Designing a minibinder for a CDGSH-type iron-binding protein

The target was a bacterial iron-binding zinc finger CDGSH type domain-containing protein.

Target sequence: MADTIIRGRKNGPLLISGLASYVDGEGNKQTTGGSTVALCRCGASANKPFCDGAHRKISFEAPAIELSVTPADD

Starting binder: SVQDAEDEGDAAIAFINQIIHDIERGRMSKRKAEELARKVREYKGYVRENYREFIRNARSRRERREIREVMRRKSRIARRLRRKLKRLIRRMN

Predicted starting complex, target first:
């Protein structure tokens, strides 16, 4: 199984290829749509945890990054 | 860079797709969907500005051509999704 890659877009969200399952703030199990998950790291999204473009409005600054996630105890 | 163009397009597509997904699952009010749709339209302008910058900063004719190809492909997908979003919102209660 390939490592999960998380790409931080310069001055923008974190991007993960694939689908995710999560529990929302009300305790309901949810899934994401589409083939890419875009997560807010700027703190200003009106649709947290997902990116809604707010990073551009607040002129958020952060470097592009790439994380390769390997399970810790395997 | 070409990766910047891919990421820019993917972020825009992910934004629209998440809204559509939530509407189709009955997990979003019409008021919220309309709010997010306005943000989608605003974000389109930011995406366009970023692609212009990526093209301007391309290091070669080959890289510029590749960035333009990515831009065209991602924009076509995003345009289709924005149209679907409009249709879905019109049908909400």
């Amino acid at each position: 199984m390939a490592d999960t890659i998380i790409r931080g877009r310069k001055n923008g969200p974190l991007l993960i290829s694939g689908l995710a399952s999560y529990v929302d703030g009300e305790g309901n199990k949810q899934t994401t749509g589409g083939s890419t998950v875009a997560l807010c790291r700027c703190g200003a999204s009106a649709n947290k945890p997902f990116c809604d473009g707010a990073h551009r409005k607040i002129s958020f600054e952060a470097p592009a990054i790439e994380l390769s996630v390997t399970p810790a105890d395997d | 860079s070409v990766q910047d163009a891919e990421d820019e397009g993917d972020a825009a597509i992910a934004f629209i797709n998440q809204i559509i997904h939530d509407i189709e699952r009955g997990r979003m009010s019409k008021r919220k969907a309309e709010e997010l749709a306005r943000k989608v339209r605003e974000y389109k302008g930011y995406v366009r500005e970023n692609y212009r910058e990526f093209i301007r900063n391309a290091r070669s004719r080959r890289e510029r051509r590749e960035i333009r190809e990515v831009m065209r492909r991602k924009s076509r997908i995003a345009r289709r999704l924005r149209r679907k979003l409009k249709r879905l919102i019109r049908r909400m209660n």

Every structure and binding outcome described here was computed, not measured in an experiment.

1. The first mutant carried K32E, and computed binding went down sharply. Lys32, on the binder's second helix, had hydrogen-bonded to the backbone of target Ala46. With glutamate there, the binder could not be placed reliably on the target. Lysine can donate a hydrogen bond to a backbone carbonyl and a charged glutamate cannot, which may explain the loss.

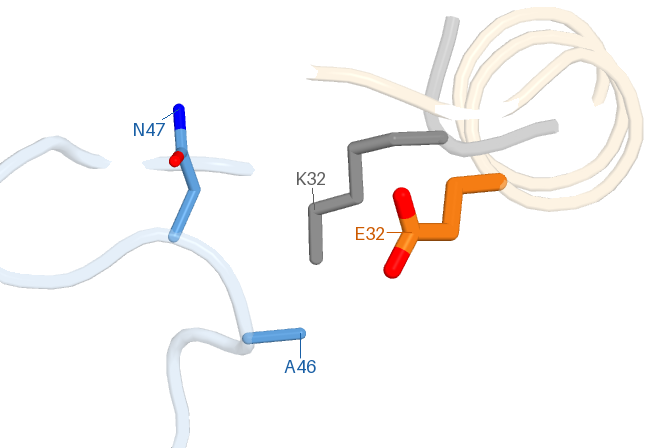
K32E near target Ala46 and Asn47, with the old side chain in gray, the new one in orange and target residues in blue. Here and below, any dashes link polar atoms that lie close in one sampled model; a bond that most other predictions lack is treated as absent in the text.

2. With A11F, F15K and N50E together, computed binding also went far down. In the starting binder, Ala11 had grazed target Arg9, Pro13, Leu15 and Ala38, Phe15 had rested against target Asp52, and Asn50 had hydrogen-bonded to target Arg56. The mutant gave no trustworthy complex. Crowding at position 11 or loss of the ring at 15 could be responsible, but the three changes could not be separated.

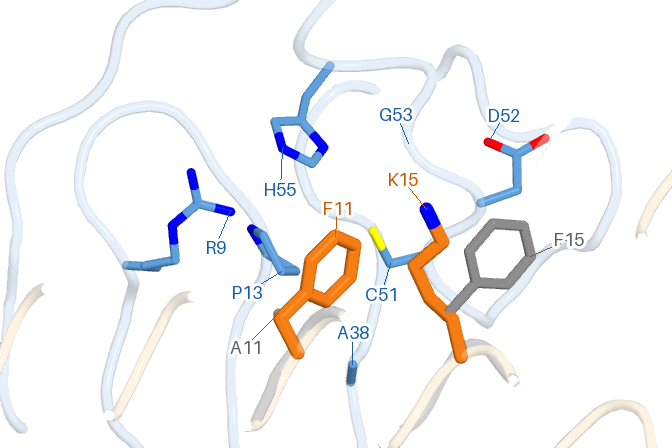
A11F and F15K, overlaid on the earlier design's pose, with target Arg9, Pro13, Ala38 and Asp52 among the residues shown.

3. K39Y and Y46F, both on the second helix, sent computed binding down steeply. Binder Lys39 had formed a salt bridge with target Asp52, while binder Tyr46 had lain against target Arg56 and Lys57. The mutant's placement was too uncertain to read new contacts from. Tyrosine at 39 traded a flexible, charged side chain for a large neutral ring, chemically the more drastic of the two changes.

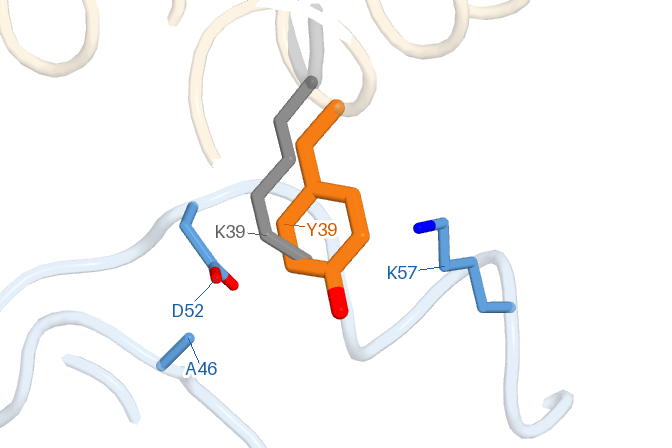
K39Y beside target Ala46, Asp52 and Lys57.

4. Q3R left computed binding about level. Gln3, near the start of the binder's first helix, had touched target Arg7, and the new arginine did too. That brought two positive charges close together with no evident penalty, perhaps because long side chains can turn their tips apart. The starting design remained the running best.

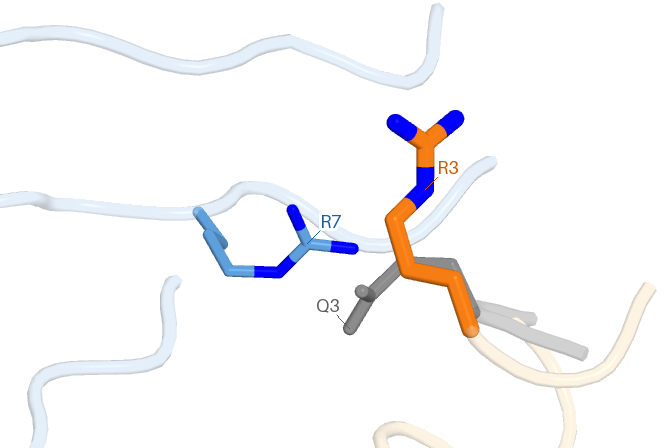
Q3R next to target Arg7.

5. Pairing N17E with Y43F made little difference to computed binding, and neither change was kept. Binder Glu17 sat against target Gly34, as the asparagine had. Binder Tyr43 had hydrogen-bonded to target Arg9 and touched target Gly53 and His55, whereas phenylalanine, lacking the hydroxyl, leaned on target Arg56 instead. Binder Asn50 also lost its hydrogen bond to that arginine, so neither bond appeared essential here.

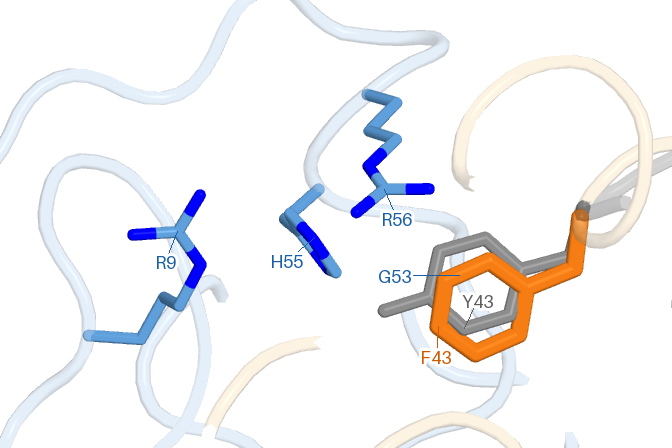
Y43F among target Arg9, Gly53, His55 and Arg56.

6. The next mutant had N50D alone, and computed binding went up. On the binder's second helix, the hydrogen bond from Asn50 to target Arg56 became a salt bridge. Aspartate is nearly the same shape as asparagine, so the gain probably came from placing a negative charge beside the arginine. It came despite a few lost contacts, including the hydrogen bond from binder Tyr43 to target Arg9. This mutant became the running best.

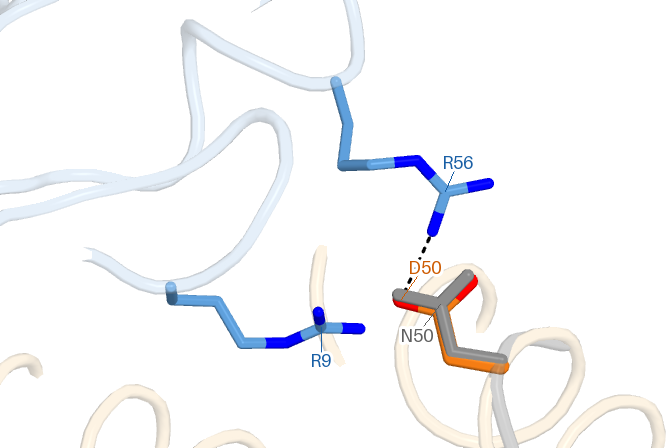
N50D with target Arg9 and Arg56.

7. When F15Y, R27A and D50W were combined, computed binding went down heavily, and no dependable complex emerged. In the running best, Phe15 had contacted target Asp52, the loop residue Arg27 had paired with target Asp24, and Asp50 had paired with target Arg56. Removing the charges behind both salt bridges was a plausible cause, although the added hydroxyl or the bulky tryptophan may also have interfered.

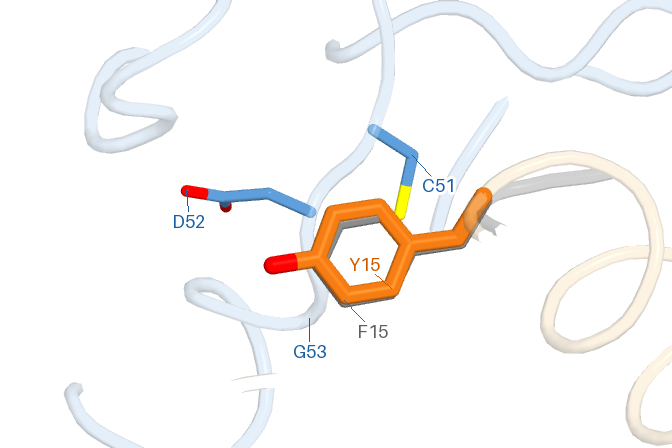
F15Y beside target Cys51, Asp52 and Gly53.

8. E8A, D10L and N17E, all on the first helix, moved computed binding up. Binder Ala8 gave up the glutamate's salt bridge with target Arg9, Leu10 only brushed target Arg7 and Thr36, and Glu17 stayed against target Gly34. Meanwhile, target Arg9 regained its contact with binder Asp7 and its hydrogen bond with binder Tyr43. Releasing that arginine may have helped, but no single change could be credited. All three entered the running best.

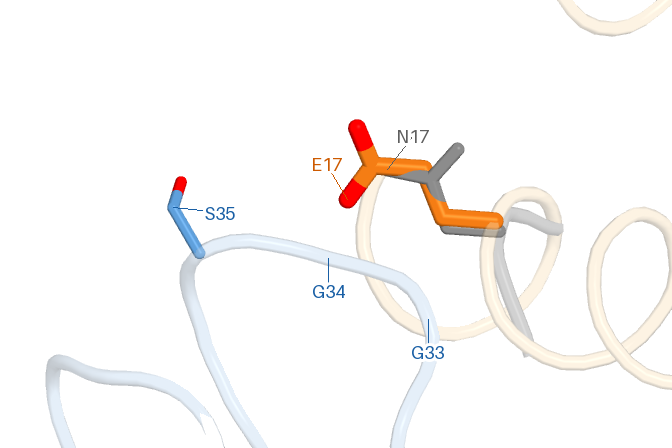
N17E alongside target Gly33, Gly34 and Ser35.

9. After L10D, R38I and E69R, computed binding held steady. The restored Asp10 of the binder settled against target Thr36, which leucine had only grazed. Binder positions 38 and 69, on the second and third helices, had no lasting contact with the target before or after, which probably explains why altering their charges was tolerated. The running best stayed as it was.

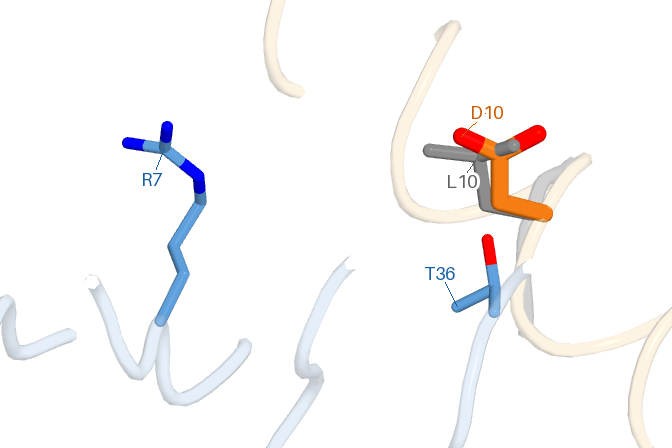
L10D near target Arg7 and Thr36.

10. L10F with L36S drove computed binding far down. Binder Phe10 gained contact with target Thr36, but Ser36 no longer reached target Asn47 as Leu36 had. The hydrogen bonds from binder Lys32 to the target's Ala46 backbone and from binder His21 to the target's Thr31 side chain also disappeared. Leucine's bulk may have helped seat the second helix, though a disturbance from the new phenylalanine could not be excluded.

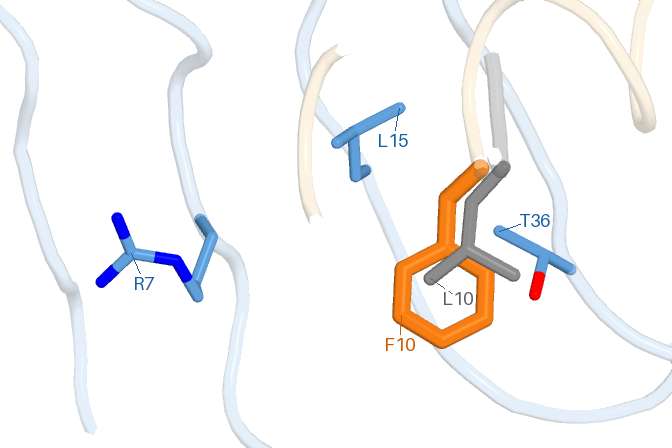
L10F with target Arg7, Leu15 and Thr36.

11. Tested alone, R38I left computed binding essentially unchanged and was not carried forward. Neither arginine nor isoleucine at this binder position engaged the target consistently, in agreement with mutant 9. The hydrogen bond between binder Tyr43 and target Arg9 dropped out again, at no apparent cost.

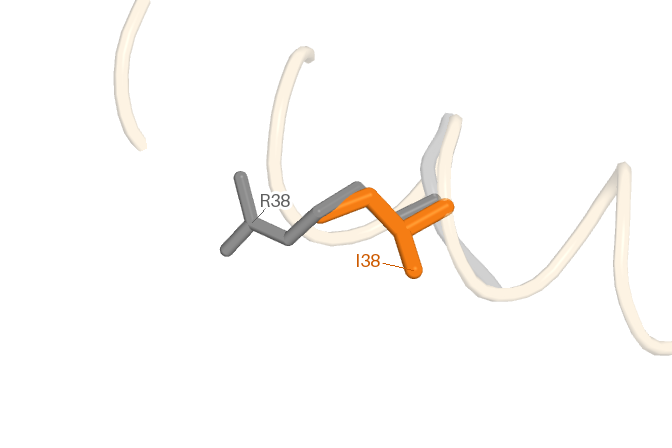
R38I on the binder, with no target residue near enough to be drawn.

12. The changes E17H, E42W and Y46Q took computed binding down by a wide margin. Binder His17 touched target Gly33 as well as Gly34, and binder Gln46 still contacted and hydrogen-bonded to target Arg56. Binder Trp42 lay against target Arg56 and Lys57 but could not replace the glutamate's salt bridge to that lysine. Binder Glu49 also lost its bridge to target Arg56. Extra packing seemed a poor substitute for charge pairing at this basic patch, though none of the changes was tested alone.

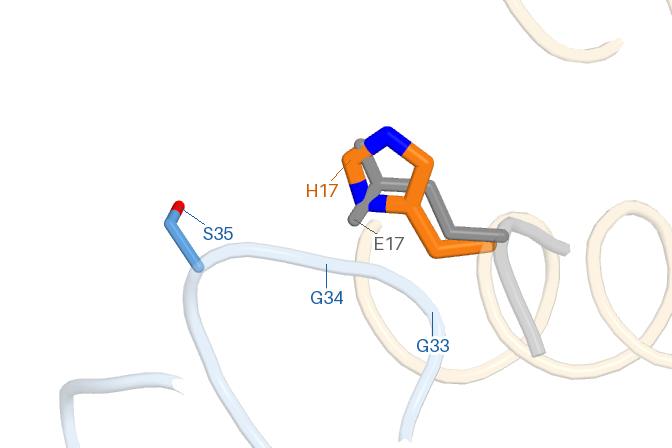
E17H alongside target Gly33, Gly34 and Ser35.

13. L10D by itself restored the starting residue, and computed binding stayed about the same. Binder Asp10 met target Thr36 more fully than leucine had, and binder Gln3 returned to target Arg7, while the Tyr43 hydrogen bond to target Arg9 was lost. The result suggested that leucine had contributed little to the gain in mutant 8. Leu10 nevertheless remained in the running best.

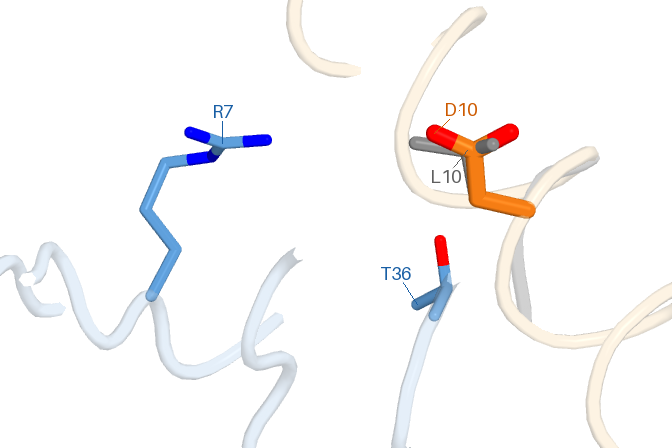
L10D beside target Arg7 and Thr36.

14. With D7E, computed binding was again flat. Like the aspartate before it, Glu7 on the binder's first helix formed a salt bridge with target Arg7 and lay against target Arg9 and Leu15. The site appeared to accept an acid of either length, and the running best kept Asp7.

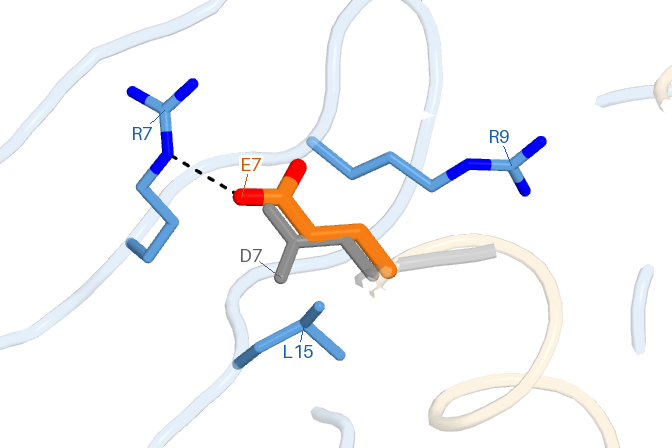
D7E among target Arg7, Arg9 and Leu15.

15. A14G brought computed binding down. The methyl group of binder Ala14 had rested on target Thr36, whereas glycine made only glancing contact with target Thr36 and Ala38. New contacts elsewhere, including a hydrogen bond from binder Glu17 to the backbone of target Ser35, did not compensate. The likely costs were the lost packing and glycine's tendency to loosen a helix.

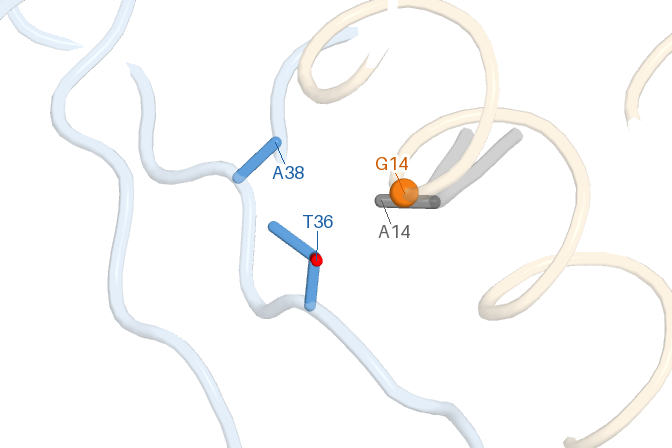
A14G facing target Thr36 and Ala38.

16. Combining L10D and Y46F produced no real shift in computed binding, and the running best stood. Binder Asp10 behaved as in mutant 13. Binder Phe46 lay against target Arg56 and Lys57 and kept the hydrogen bond to that arginine, which came from the binder's backbone and needed no hydroxyl. This tolerance pointed to K39Y as the likelier problem in mutant 3, although the surrounding sequence had changed since then.

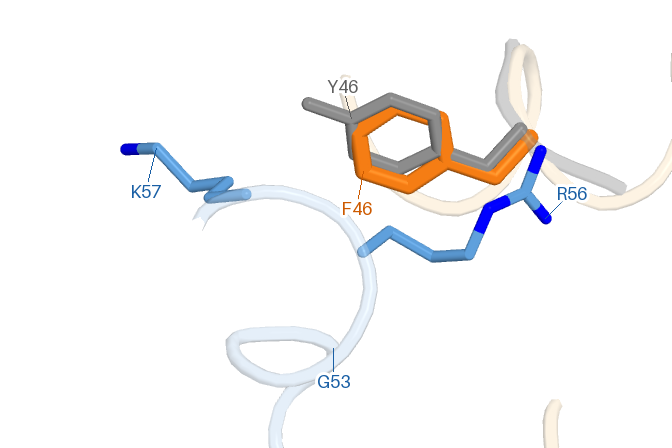
Y46F with target Gly53, Arg56 and Lys57.

17. D7E and A8L together left computed binding roughly where it was, so neither was retained. Binder Glu7 preserved the salt bridge to target Arg7, and Leu8 pressed against target Arg9, which alanine had scarcely reached. Elsewhere, binder Lys39 lost its salt bridge with target Asp52 and touched target Ala46 instead, while binder Ala14 came away from target Thr36. The gains and losses may have offset each other.

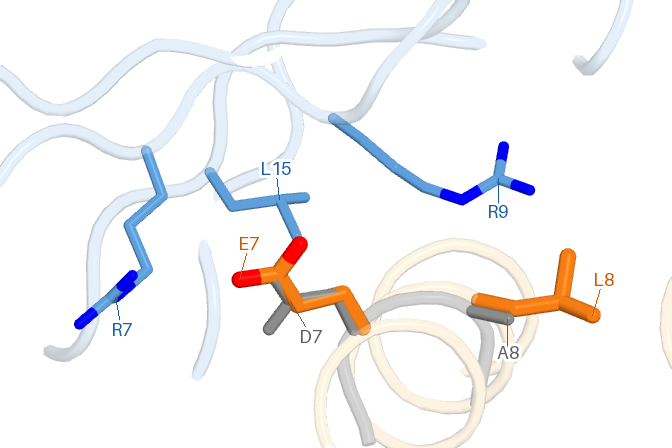
D7E and A8L near target Arg7, Arg9 and Leu15.

18. For the mutant with A12Y and K39H, computed binding went up. Binder His39 replaced the lysine's salt bridge to target Asp52 with a hydrogen bond. Around it, binder Leu36 gained contact with target Ala46, and binder Tyr43 with target Cys51 and Asp52, though its bond to target Arg9 was lost. The compact histidine may have let the second helix sit closer to this target loop, where a larger tyrosine might not fit. Binder position 12 made no consistent target contact as either residue, but an indirect effect remained possible. Both changes joined the running best.

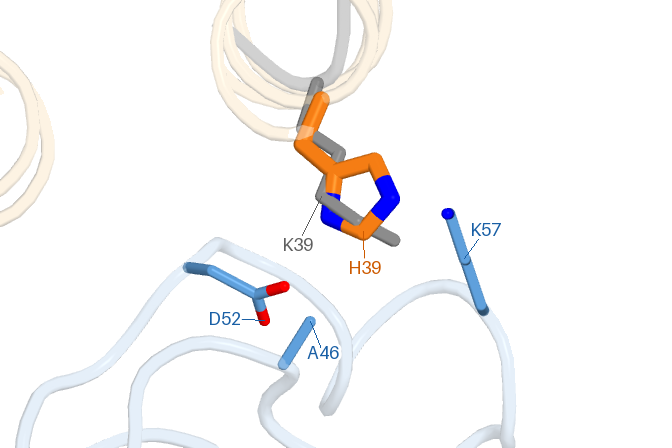
K39H beside target Ala46, Asp52 and Lys57.

19. A11K, A14I and E49Y pushed computed binding a long way down, and the binder could not be positioned with any certainty. Its Ala11 and Ala14 had faced target strand residues, including Pro13, Leu15, Thr36 and Ala38, and its Glu49 had formed a salt bridge with target Arg56. Larger side chains may have crowded those strands, and tyrosine removed the charge needed for the bridge. The share of each change was unresolved.

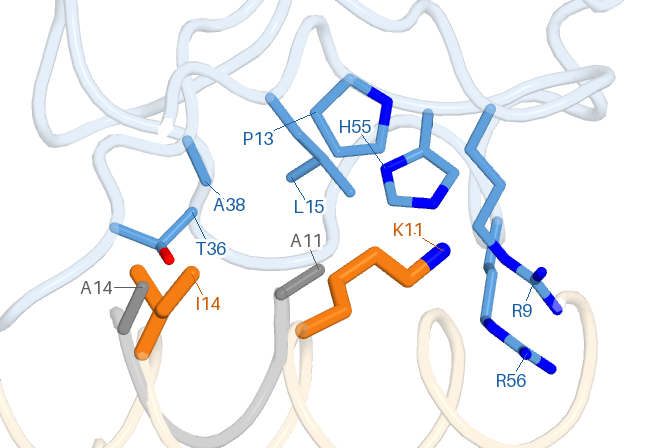
A11K and A14I, with target Arg9, Pro13, Leu15, Thr36 and Ala38 among the residues shown.

The best design overall was mutant 18, which carried E8A, D10L, A12Y, N17E, K39H and N50D. Its computed binding was far above that of the starting design, and its interface was predicted with confidence.

Final binder: SVQDAEDAGLAYIAFIEQIIHDIERGRMSKRKAEELARHVREYKGYVREDYREFIRNARSRRERREIREVMRRKSRIARRLRRKLKRLIRRMN

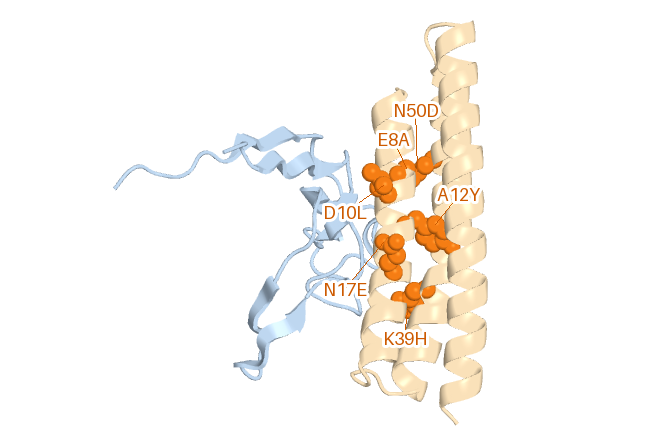
The whole final complex, with the target in pale blue, the binder in pale orange and the side chains that differ from the start as orange spheres.

For this target, the predictions favored a binder whose first two helices set acidic side chains against the target's basic ones. In the final design, binder Asp7 paired with target Arg7, Glu42 with target Lys57, Glu49 with target Arg56, and Asp50 with target Arg9 and Arg56. Aspartate at 50 had the clearest support, as the only single change that raised computed binding. Position 7 accepted either acid.

Along the target's Ala46 to Lys57 stretch, the favored binder had a hydrogen-bond donor in Lys32, a hydrophobic Leu36, a compact polar His39 (tested only together with Tyr12), and aromatic rings at 15, 43 and 46. The tyrosine hydroxyls at 43 and 46 appeared dispensable. On the first helix, small alanines at 11 and 14 suited the target's strands. Binder Gln18 and His21 hydrogen-bonded to the target backbone at Gly33 and Thr31, although neither was ever varied. Binder positions 3, 38 and 69 tolerated the changes tried, and position 10 took leucine or aspartate about equally.

The predictions argued most directly against glutamate at binder position 32 and glycine at 14. With less certainty, because the changes came in groups, they also discouraged large side chains at 11 and 14, serine at 36, tyrosine at 39, and aromatic rings in place of the acids at 42, 49 and 50.